Mutational analysis of an antibody Fv against a viral DUF4326 protein

The starting design was an antibody Fv that sat against loops and helices of the DUF4326 domain-containing protein from Vapseptimavirus VAP7, using all three heavy-chain CDRs and CDR-L3. Every structure and every effect on binding described here was computed rather than measured.

Target sequence: MAKCKAVHKNFNKYDVYIGRGGMWGNYAFEEGMTRSQAIAAYEKYLLADELLMAQLPTLIGKRLGCYCRREDDPTKSKPCHGDIIAKYVNRLGNPFFKSFTKRIMGLHRKHFPNSGVTIP

Starting design: VH: QVQLVQSGGGVVQPRRSLRLSCAASGFTFSHYFMHWVRQAPGKGLEWVAVILHNPGHTYYADSVKGRFTVSRDNSKNTLYLQMNSLRAEDTSVYYCARDHSLPLPSGYYTYTIDTWGQGTLVTVSS VL: QPVLTQPPSASGSPGQRVTISCSGSSSDIGDLDINWYQQLPGTAPKLLIYSDDNRPSGVPDRFSGSKSGTSASLAISGLQSEDEAVYYCAALGESLNSPAVFGGGTKLTVL

The two are predicted to dock like this:
């Protein structure tokens, strides 16, 4: 199963925009935070948001477009909140995270009852 | 059908308050960011506020910060704008609008304000 | 946050092609998705073009968008009298304080 990952939208093909203005923006960021603090704040924000968690199955295998990660030039690549999104997406269907997968698929079906999305 | 039906406008005196409502139908309201955009008579469009699907997250234009509050009741499919300390320059038609994902030819999606309410006039006059 | 500048007016005769420009205050417009809205007299704005050059369903193909460098353009071919409206460009920005910025609008007169 292809892994979800963050890529730079201007230098890579991507499937889902995750910057500000869209659903997946880091709205936990506050002025004055370091990059590390903003990423940690996003993790808490993501885990607390039922609708975002319910949508994680839609991101399986997708490239998440941001301004941080650089597949084309790893020396300029920086961590971002897209790494947090990808971390939790990539747990879906992993046998070490069965209870997580069950919870997320339950949320997905609650919010998107007509979705055909499944986890192998 | 996607619809946004607005209410609550009128004529008010400066420094008074008014609350606008925007009733949504034809889509799962709780899944979408919602915007307010205003237009002074004979003037252009000015973005005012956005509220995320998560009602605790709101952002405002500098011209209204501290005076206006956007809110939503997802159980009633309704968006609100509470306008306090109104000024003559707040006189405008106020539009609510939906932020929605639209497909690109590449197969990617982008976010766009795609659907607008009919507008409601607020006149601030002494 | 960018400032979007449009000419205040434009005109054309029926059947002609007109273009309406939208330029940014800096080179940053190239990184932004530019939308175009049509506002017919007395009505709410209607989405005409999104993400520089894409038409939503129901918008005729005589409306087209493009972006090059620091400037975006809306082109209307086969101009019709019902195209008389105000046209706004807008940028969906990455700023939390202004996730949408509108140009000043261009009033199109059909002669």
């Amino acid at each position: 199963m292809a892994k979800c990952k963050a890529v730079h939208k201007n230098f890579n093909k991507y499937d889902v925009y995750i910057g500000r203005g869209g659903m997946w923006g880091n709205y936990a960021f506050e002025e004055g935070m370091t990059r590390s603090q903003a990423i940690a704040a996003y993790e808490k924000y993501l885990l607390a948001d039922e609708l975002l968690m319910a949508q994680l199955p839609t991101l399986i295998g997708k490239r998440l477009g941001c301004y941080c990660r650089r597949e084309d030039d790893p020396t300029k690549s920086k961590p971002c909140h897209g790494d947090i999104i990808a971390k939790y997406v990539n747990r879906l269907g992993n046998p070490f995270f069965k209870s997580f997968t069950k919870r997320i698929m339950g949320l997905h079906r609650k919010h998107f009852p007509n979705s055909g999305v499944t986890i192998p | 059908q996607v619809q946004l039906v607005q209410s609550g406008g009128g004529v008010v005196q400066p420094r008074r308050s008014l609350r606008l409502s925007c009733a949504a139908s034809g889509f799962t309201f709780s899944h979408y960011f919602m915007h307010w955009v205003r237009q002074a008579p004979g003037k252009g469009l000015e973005w005012v506020a956005v509220i995320l699907h998560n009602p605790g997250h709101t952002y405002y234009a500098d011209s209204v910060k501290g005076r206006f509050t956007v809110s939503r009741d997802n159980s009633k499919n309704t968006l609100y704008l509470q306008m306090n300390s109104l000024r003559a320059e707040d006189t405008s038609v106020y539009y609510c609008a939906r932020d929605h994902s639209l497909p690109l030819p590449s197969g990617y999606y982008t976010y766009t304000i795609d659907t607008w309410g009919q507008g409601t006039l607020v006149t601030v006059s002494s | 946050q960018p400032v979007l500048t449009q000419p205040p007016s434009a005109s054309g005769s029926p059947g002609q092609r007109v273009t309406i420009s939208c330029s940014g205050s800096s080179s940053d417009i190239g990184d932004l998705d530019i939308n175009w809205y049509q506002q017919l007299p007395g009505t709410a704005p209607k989405l005409l073009i999104y993400s520089d050059d894409n038409r939503p369903s129901g918008v005729p193909d005589r409306f087209s968008g493009s972006k090059s460098g620091t400037s975006a353009s809306l082109a209307i071919s086969g101009l019709q009298s019902e195209d008389e409206a105000v046209y706004y460009c807008a940028a969906l920005g990455e700023s939390l304080n202004s996730p949408a910025v509108f140009g000043g609008g261009t009033k199109l007169t059909v002669l």

Binder residues carry the prefix H: (heavy) or L: (light), target residues have none, and numbering is sequential along each chain. Initially, CDR-H1 bridged a helical surface around Leu51 and the Arg20–Tyr27 loop, while CDR-H2 covered Tyr27, Tyr45 and Asp49. CDR-H3 reached Tyr14, Asp15, Gly22 and Met23, and L:Glu94 hydrogen-bonded to Tyr17 and Tyr67.

1. The first trial put valine in place of H:Tyr59, which lay against Tyr27 and hydrogen-bonded to its backbone, and phenylalanine in place of H:Tyr108, which contacted Tyr14 and Asp15. The modelled interaction became weaker. No reliable pose emerged, and the loss could have come from either site.

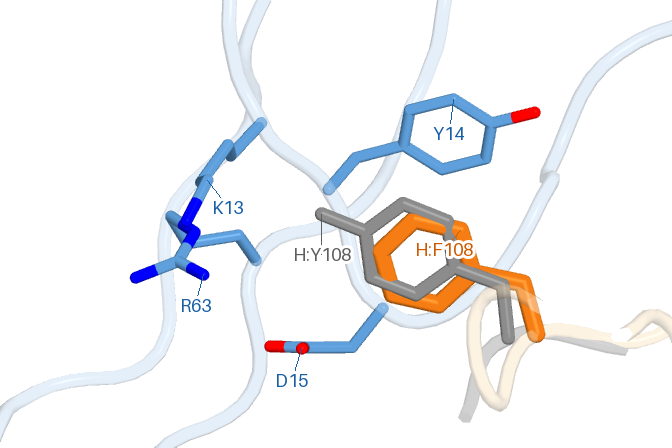
Phenylalanine in place of H:Tyr108 near Tyr14 and Asp15, with the old side chain gray, the new one orange and target residues blue. Throughout, dashed lines are the polar contacts of just the one model drawn; the discussion ignores those that don't recur across predictions.

2. Leucine was tried in place of H:Tyr111, a CDR-H3 residue resting on Gly22 and Met23. This weakened the modelled interaction. The binder could not be placed with confidence, but branched leucine may have fitted this glycine-rich loop poorly.

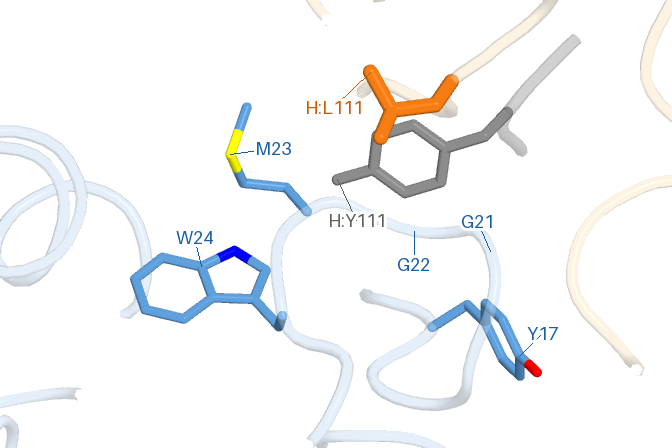
Leucine in place of H:Tyr111, beside Gly22 and Met23.

3. Methionine in place of H:His57, which contacted Tyr45, was combined with tryptophan in place of H:Tyr109, which grazed Asp15 and Tyr17. The modelled interaction was much weaker. Without a dependable pose, losing the histidine ring and adding a bulky indole remained equally plausible causes.

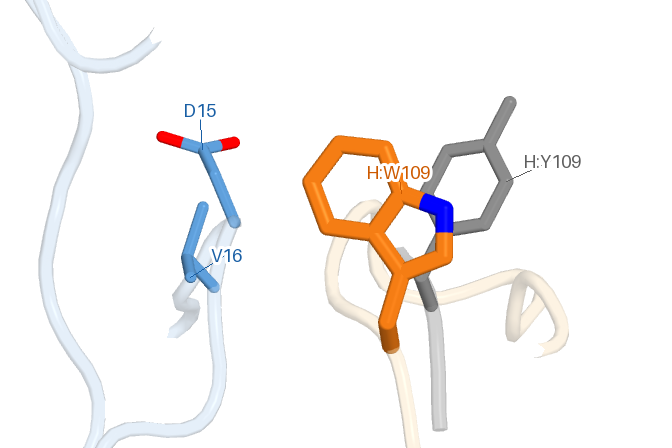
Tryptophan in place of H:Tyr109 near Asp15 and Val16, with the variant laid onto the earlier pose.

4. In CDR-H2, glutamine was put in place of H:Asn54, which only brushed Asp49. A much weaker modelled interaction resulted, with no trustworthy pose. So marginal a contact did not explain the cost of one added methylene; the loop's shape may have depended on asparagine.

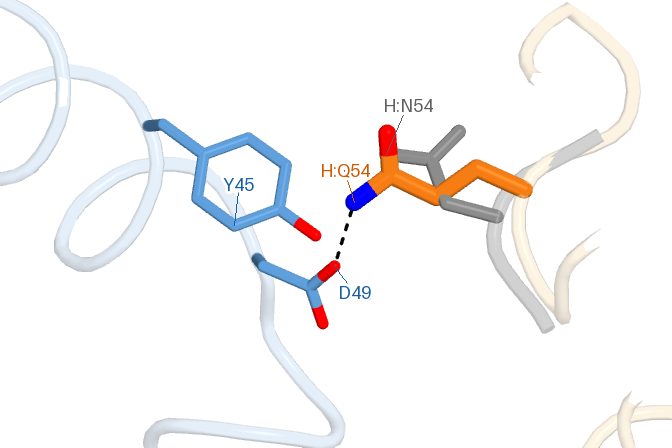
Glutamine in place of H:Asn54, near Tyr45 and Asp49.

5. Asparagine was introduced in place of H:His31, the CDR-H1 residue lying against Leu51, His111 and Phe112. The modelled interaction weakened sharply. The pose was uncertain, but a small amide probably covered this aromatic and aliphatic patch less well than a ring.

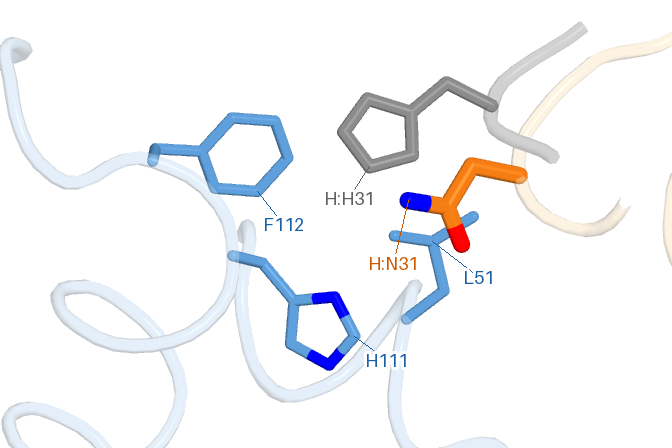
Asparagine in place of H:His31, with Leu51, His111 and Phe112.

6. CDR-H3 received isoleucine in place of H:Pro103, which had no consistent target contact, and methionine in place of H:Tyr111, the partner of Gly22 and Met23. The modelled interaction grew stronger, and this variant replaced the starting design as the running best. In a shifted pose, H:Met111 met Gly21, H:Leu104 reached Thr58, and L:Leu92 and the L:Gly93 backbone engaged Arg20, although L:Glu94 no longer packed against Tyr67. H:Ile103 made no lasting contact. Flexible methionine may have suited the target loop better than leucine had, or removing proline may have freed CDR-H3.

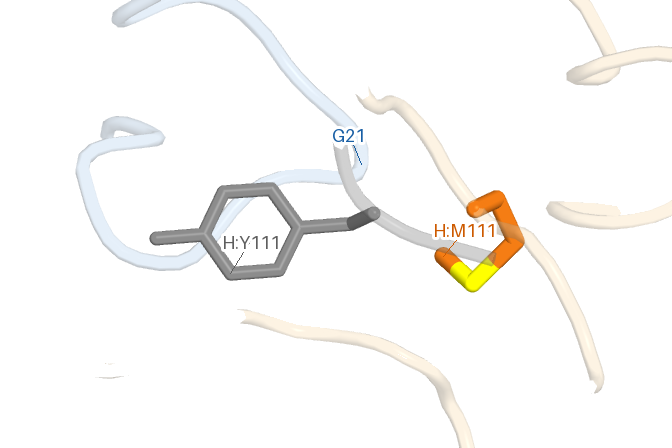
Methionine in place of H:Tyr111 near Gly21, with the old binder laid onto the new pose.

7. Phenylalanine in place of H:His57, against Tyr45, was paired with aspartate in place of H:Met111, against Gly21. Together they made the modelled interaction far weaker. No convincing pose was found; burying a carboxylate against the target loop could have been costly, as could losing histidine's polarity.

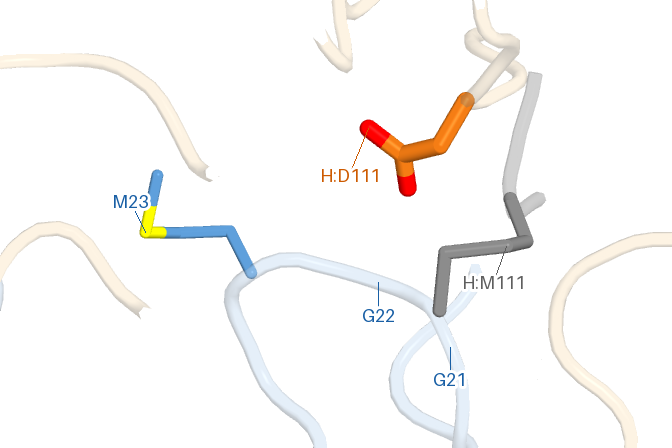
Aspartate in place of H:Met111 near Gly21, Gly22 and Met23, with the variant laid onto the earlier pose.

8. Phenylalanine was tried in place of H:Asp99, a CDR-H3 residue without a regular target partner. The modelled interaction became much stronger, and the mutation was carried forward. The pose moved again, with H:Phe99 just reaching Gly21 and Gly22. Hydrogen bonds formed from H:His31 to His111 and from H:Ser101 to the Met23 backbone, and H:Ile103 met Val16, while the Thr58 and Arg20 contacts gained in trial 6 disappeared. Since the ring touched so little, it probably helped indirectly, by removing a poorly solvated charge or reshaping the loop.

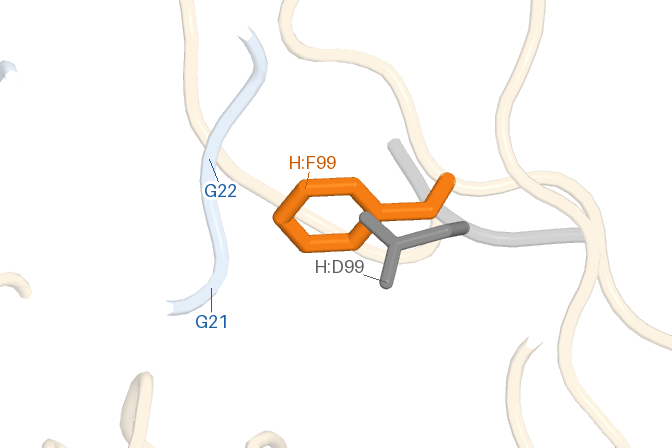
Phenylalanine in place of H:Asp99, beside Gly21 and Gly22.

9. CDR-L3 received phenylalanine in place of L:Leu92, which by then lay against Tyr17 and Gly21, and alanine in place of L:Gly93, which skimmed Arg20. The modelled interaction was weaker than that of the running best. L:Phe92 held no stable contact, and L:Ala93 merely grazed Arg20 and Gly21, suggesting that the enlarged loop could not reproduce leucine's fit.

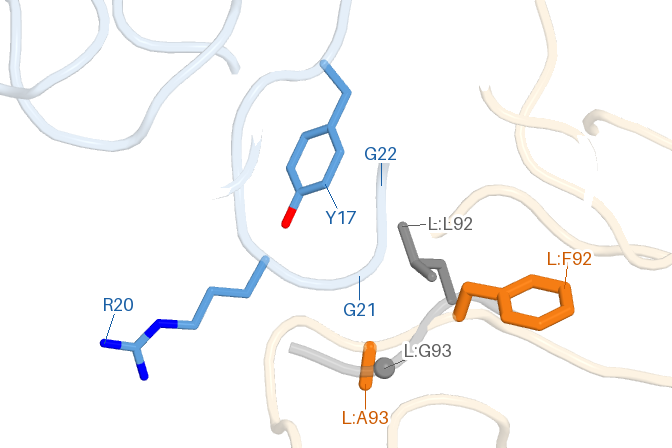
Phenylalanine in place of L:Leu92 and alanine in place of L:Gly93, near Tyr17, Arg20 and Gly21.

10. Leucine in place of H:Phe33, which spanned Gly22, Met23 and Tyr27 from CDR-H1, accompanied serine in place of L:Leu92, the partner of Tyr17 and Gly21. The modelled interaction weakened greatly, leaving no reliable pose. Both mutations removed nonpolar surface facing the same target loop, a likely cause.

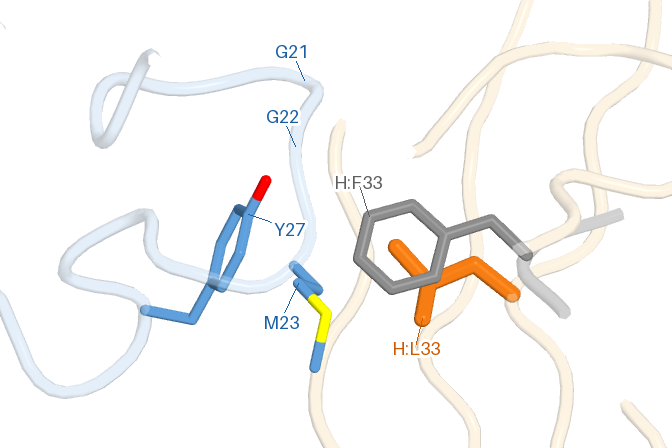
Leucine in place of H:Phe33, with Gly22, Met23 and Tyr27.

11. Asparagine was put in place of H:Pro105, which contacted His108, Phe112 and Ser115 from CDR-H3, and glutamine in place of L:Asp31, whose backbone hydrogen-bonded to Lys9. The result was a much weaker modelled interaction. L:Gln31 hydrogen-bonded to Asn10, but H:Asn105 had no steady partner and L:Leu92 left Tyr17 and Gly21. The new polar contact apparently could not repay the lost packing.

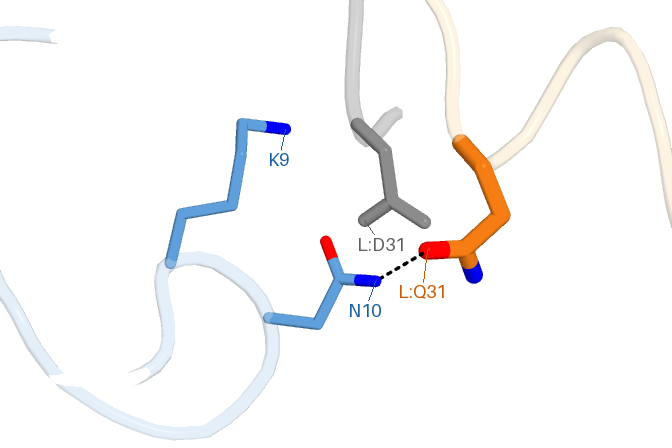
Glutamine in place of L:Asp31, near Lys9 and Asn10.

12. Glycine in place of L:Asp31, the CDR-L1 link to Lys9, was combined with alanine in place of L:Pro99, which brushed Gly21 from CDR-L3. The modelled interaction strengthened, and both mutations joined the running best. L:Gly31 kept the backbone bond, which needed no side chain, while L:Ala99 had no persistent contact. H:Phe99 settled onto Gly22, the H:Gly107 backbone hydrogen-bonded to Lys62, and H:Tyr108 to Tyr14, although H:Ser101 and H:Ile103 lost contacts. Greater light-chain flexibility may have allowed this adjustment, but neither mutation was tested alone.

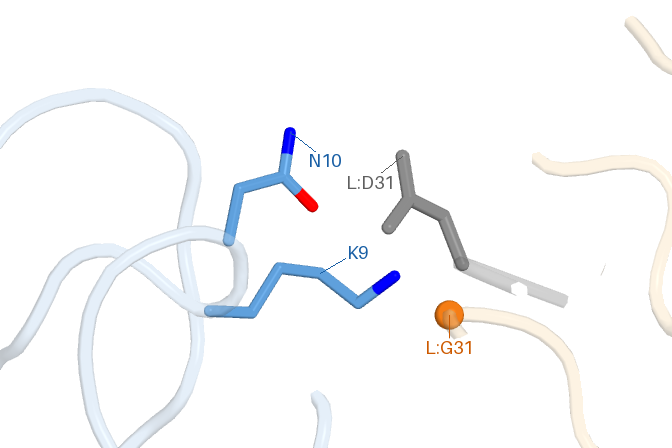
Glycine in place of L:Asp31, near Lys9 and Asn10.

13. Glycine was tried in place of H:Phe99, which rested on Gly22. This left the modelled interaction much weaker. H:Gly99 made no sustained contact, L:Leu92 lost Tyr17 and Gly21, and L:Leu96 lost Tyr27. The ring's bulk thus seemed to support neighbouring contacts, making charge removal alone an unlikely explanation for trial 8.

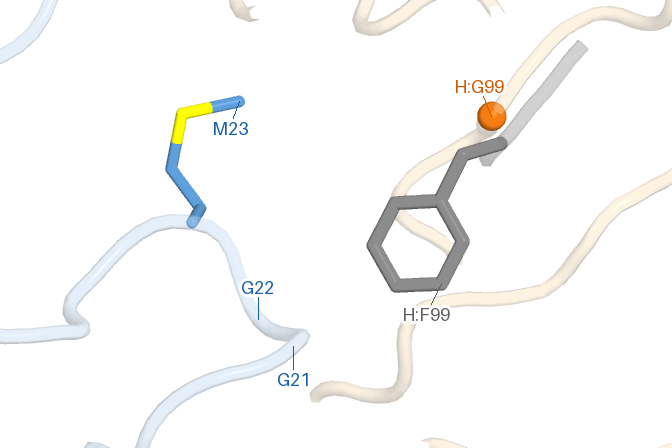
Glycine in place of H:Phe99, beside Gly21, Gly22 and Met23.

14. Isoleucine was put in place of H:His31, which contacted Leu51 and Phe112 and hydrogen-bonded to His111, and proline in place of H:Tyr108, which bonded to Tyr14 and touched Asp15. The modelled interaction became far weaker. H:Ile31 kept Leu51 and Phe112 but not His111, and H:Pro108 disengaged. Although H:Pro105 gained Ser115, H:Phe33 left Tyr27, and the backbone bonds from H:Gly107 to Lys62 and H:Tyr109 to Asp15 broke. Proline may have distorted that segment, though either mutation could have contributed.

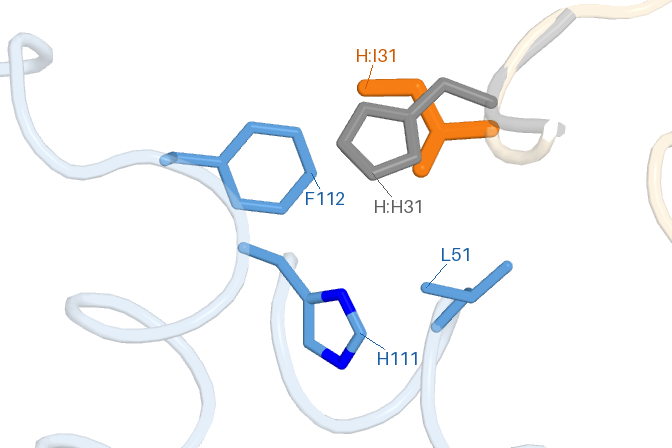
Isoleucine in place of H:His31, with Leu51, His111 and Phe112.

15. Alanine was introduced in place of H:Tyr109, which lay on Val16 and paired backbone to backbone with Asp15. A weaker modelled interaction followed. H:Ala109 scarcely reached Asp15, and contacts with Tyr27, Gly22 and Lys62 were lost elsewhere, despite new packing by H:Ile103 and H:Met111. The tyrosine ring had probably held its backbone in position for pairing.

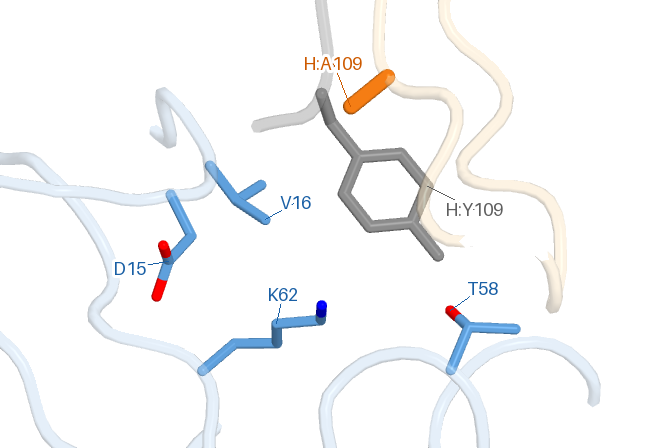
Alanine in place of H:Tyr109, near Asp15, Val16, Thr58 and Lys62.

16. Histidine was tried in place of H:Phe33, which covered Gly22, Met23 and Tyr27. The modelled interaction weakened markedly. H:His33 retained only Met23, and CDR-H3 lost its H:Phe99 packing and its hydrogen bonds to Lys62 and Tyr14. A smaller, more polar ring appeared unable to span this patch.

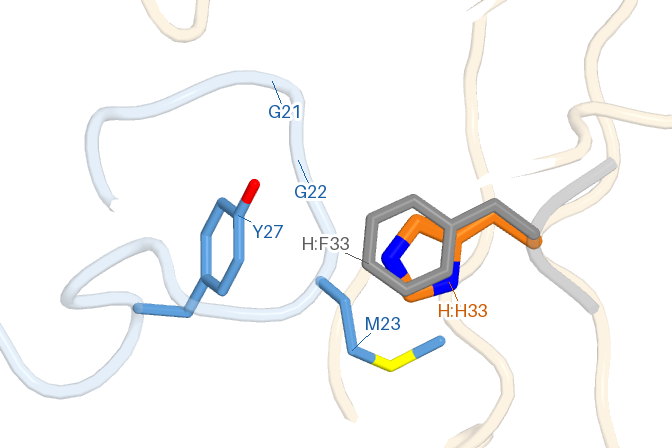
Histidine in place of H:Phe33, with Gly22, Met23 and Tyr27.

The best design overall came from trial 12 and carried H:Phe99, H:Ile103, H:Met111, L:Gly31 and L:Ala99. Its interface was confidently predicted, and its modelled interaction was much stronger than that of the starting design.

Final design: VH: QVQLVQSGGGVVQPRRSLRLSCAASGFTFSHYFMHWVRQAPGKGLEWVAVILHNPGHTYYADSVKGRFTVSRDNSKNTLYLQMNSLRAEDTSVYYCARFHSLILPSGYYTMTIDTWGQGTLVTVSS VL: QPVLTQPPSASGSPGQRVTISCSGSSSDIGGLDINWYQQLPGTAPKLLIYSDDNRPSGVPDRFSGSKSGTSASLAISGLQSEDEAVYYCAALGESLNSAAVFGGGTKLTVL

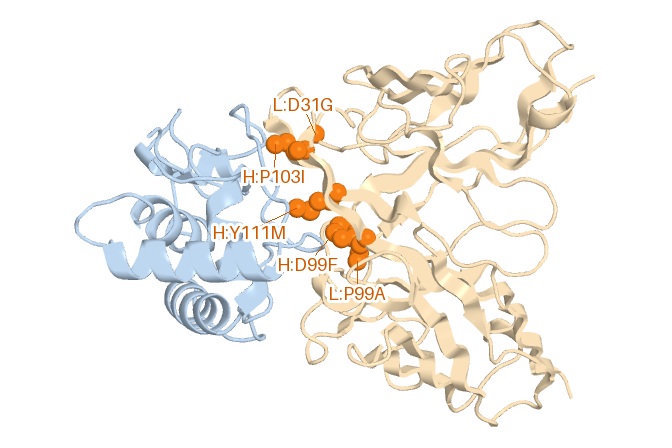
The final complex, with the target pale blue, the binder pale orange and side chains differing from the start as orange spheres.

The predictions favored nonpolar coverage of the target's Arg20–Tyr27 loop, most clearly by phenylalanine at H:33 and H:99, alongside H:Leu52, H:Tyr59, H:Met111, L:Leu92 and L:Leu96. Around that centre, they favored rings able both to pack and to hydrogen-bond: H:His31 at His111, H:His53 at Asp49 and H:Tyr108 at Tyr14. H:Tyr109 covered Val16, L:Glu94 formed a salt bridge with Lys9, and backbone bonds reached Lys9, Asp15 and Lys62. Some of these residues were never varied, and others only in pairs. The clearest changes to avoid were smaller side chains at H:31, H:33, H:99 or H:109, leucine at H:111 and glutamine at H:54.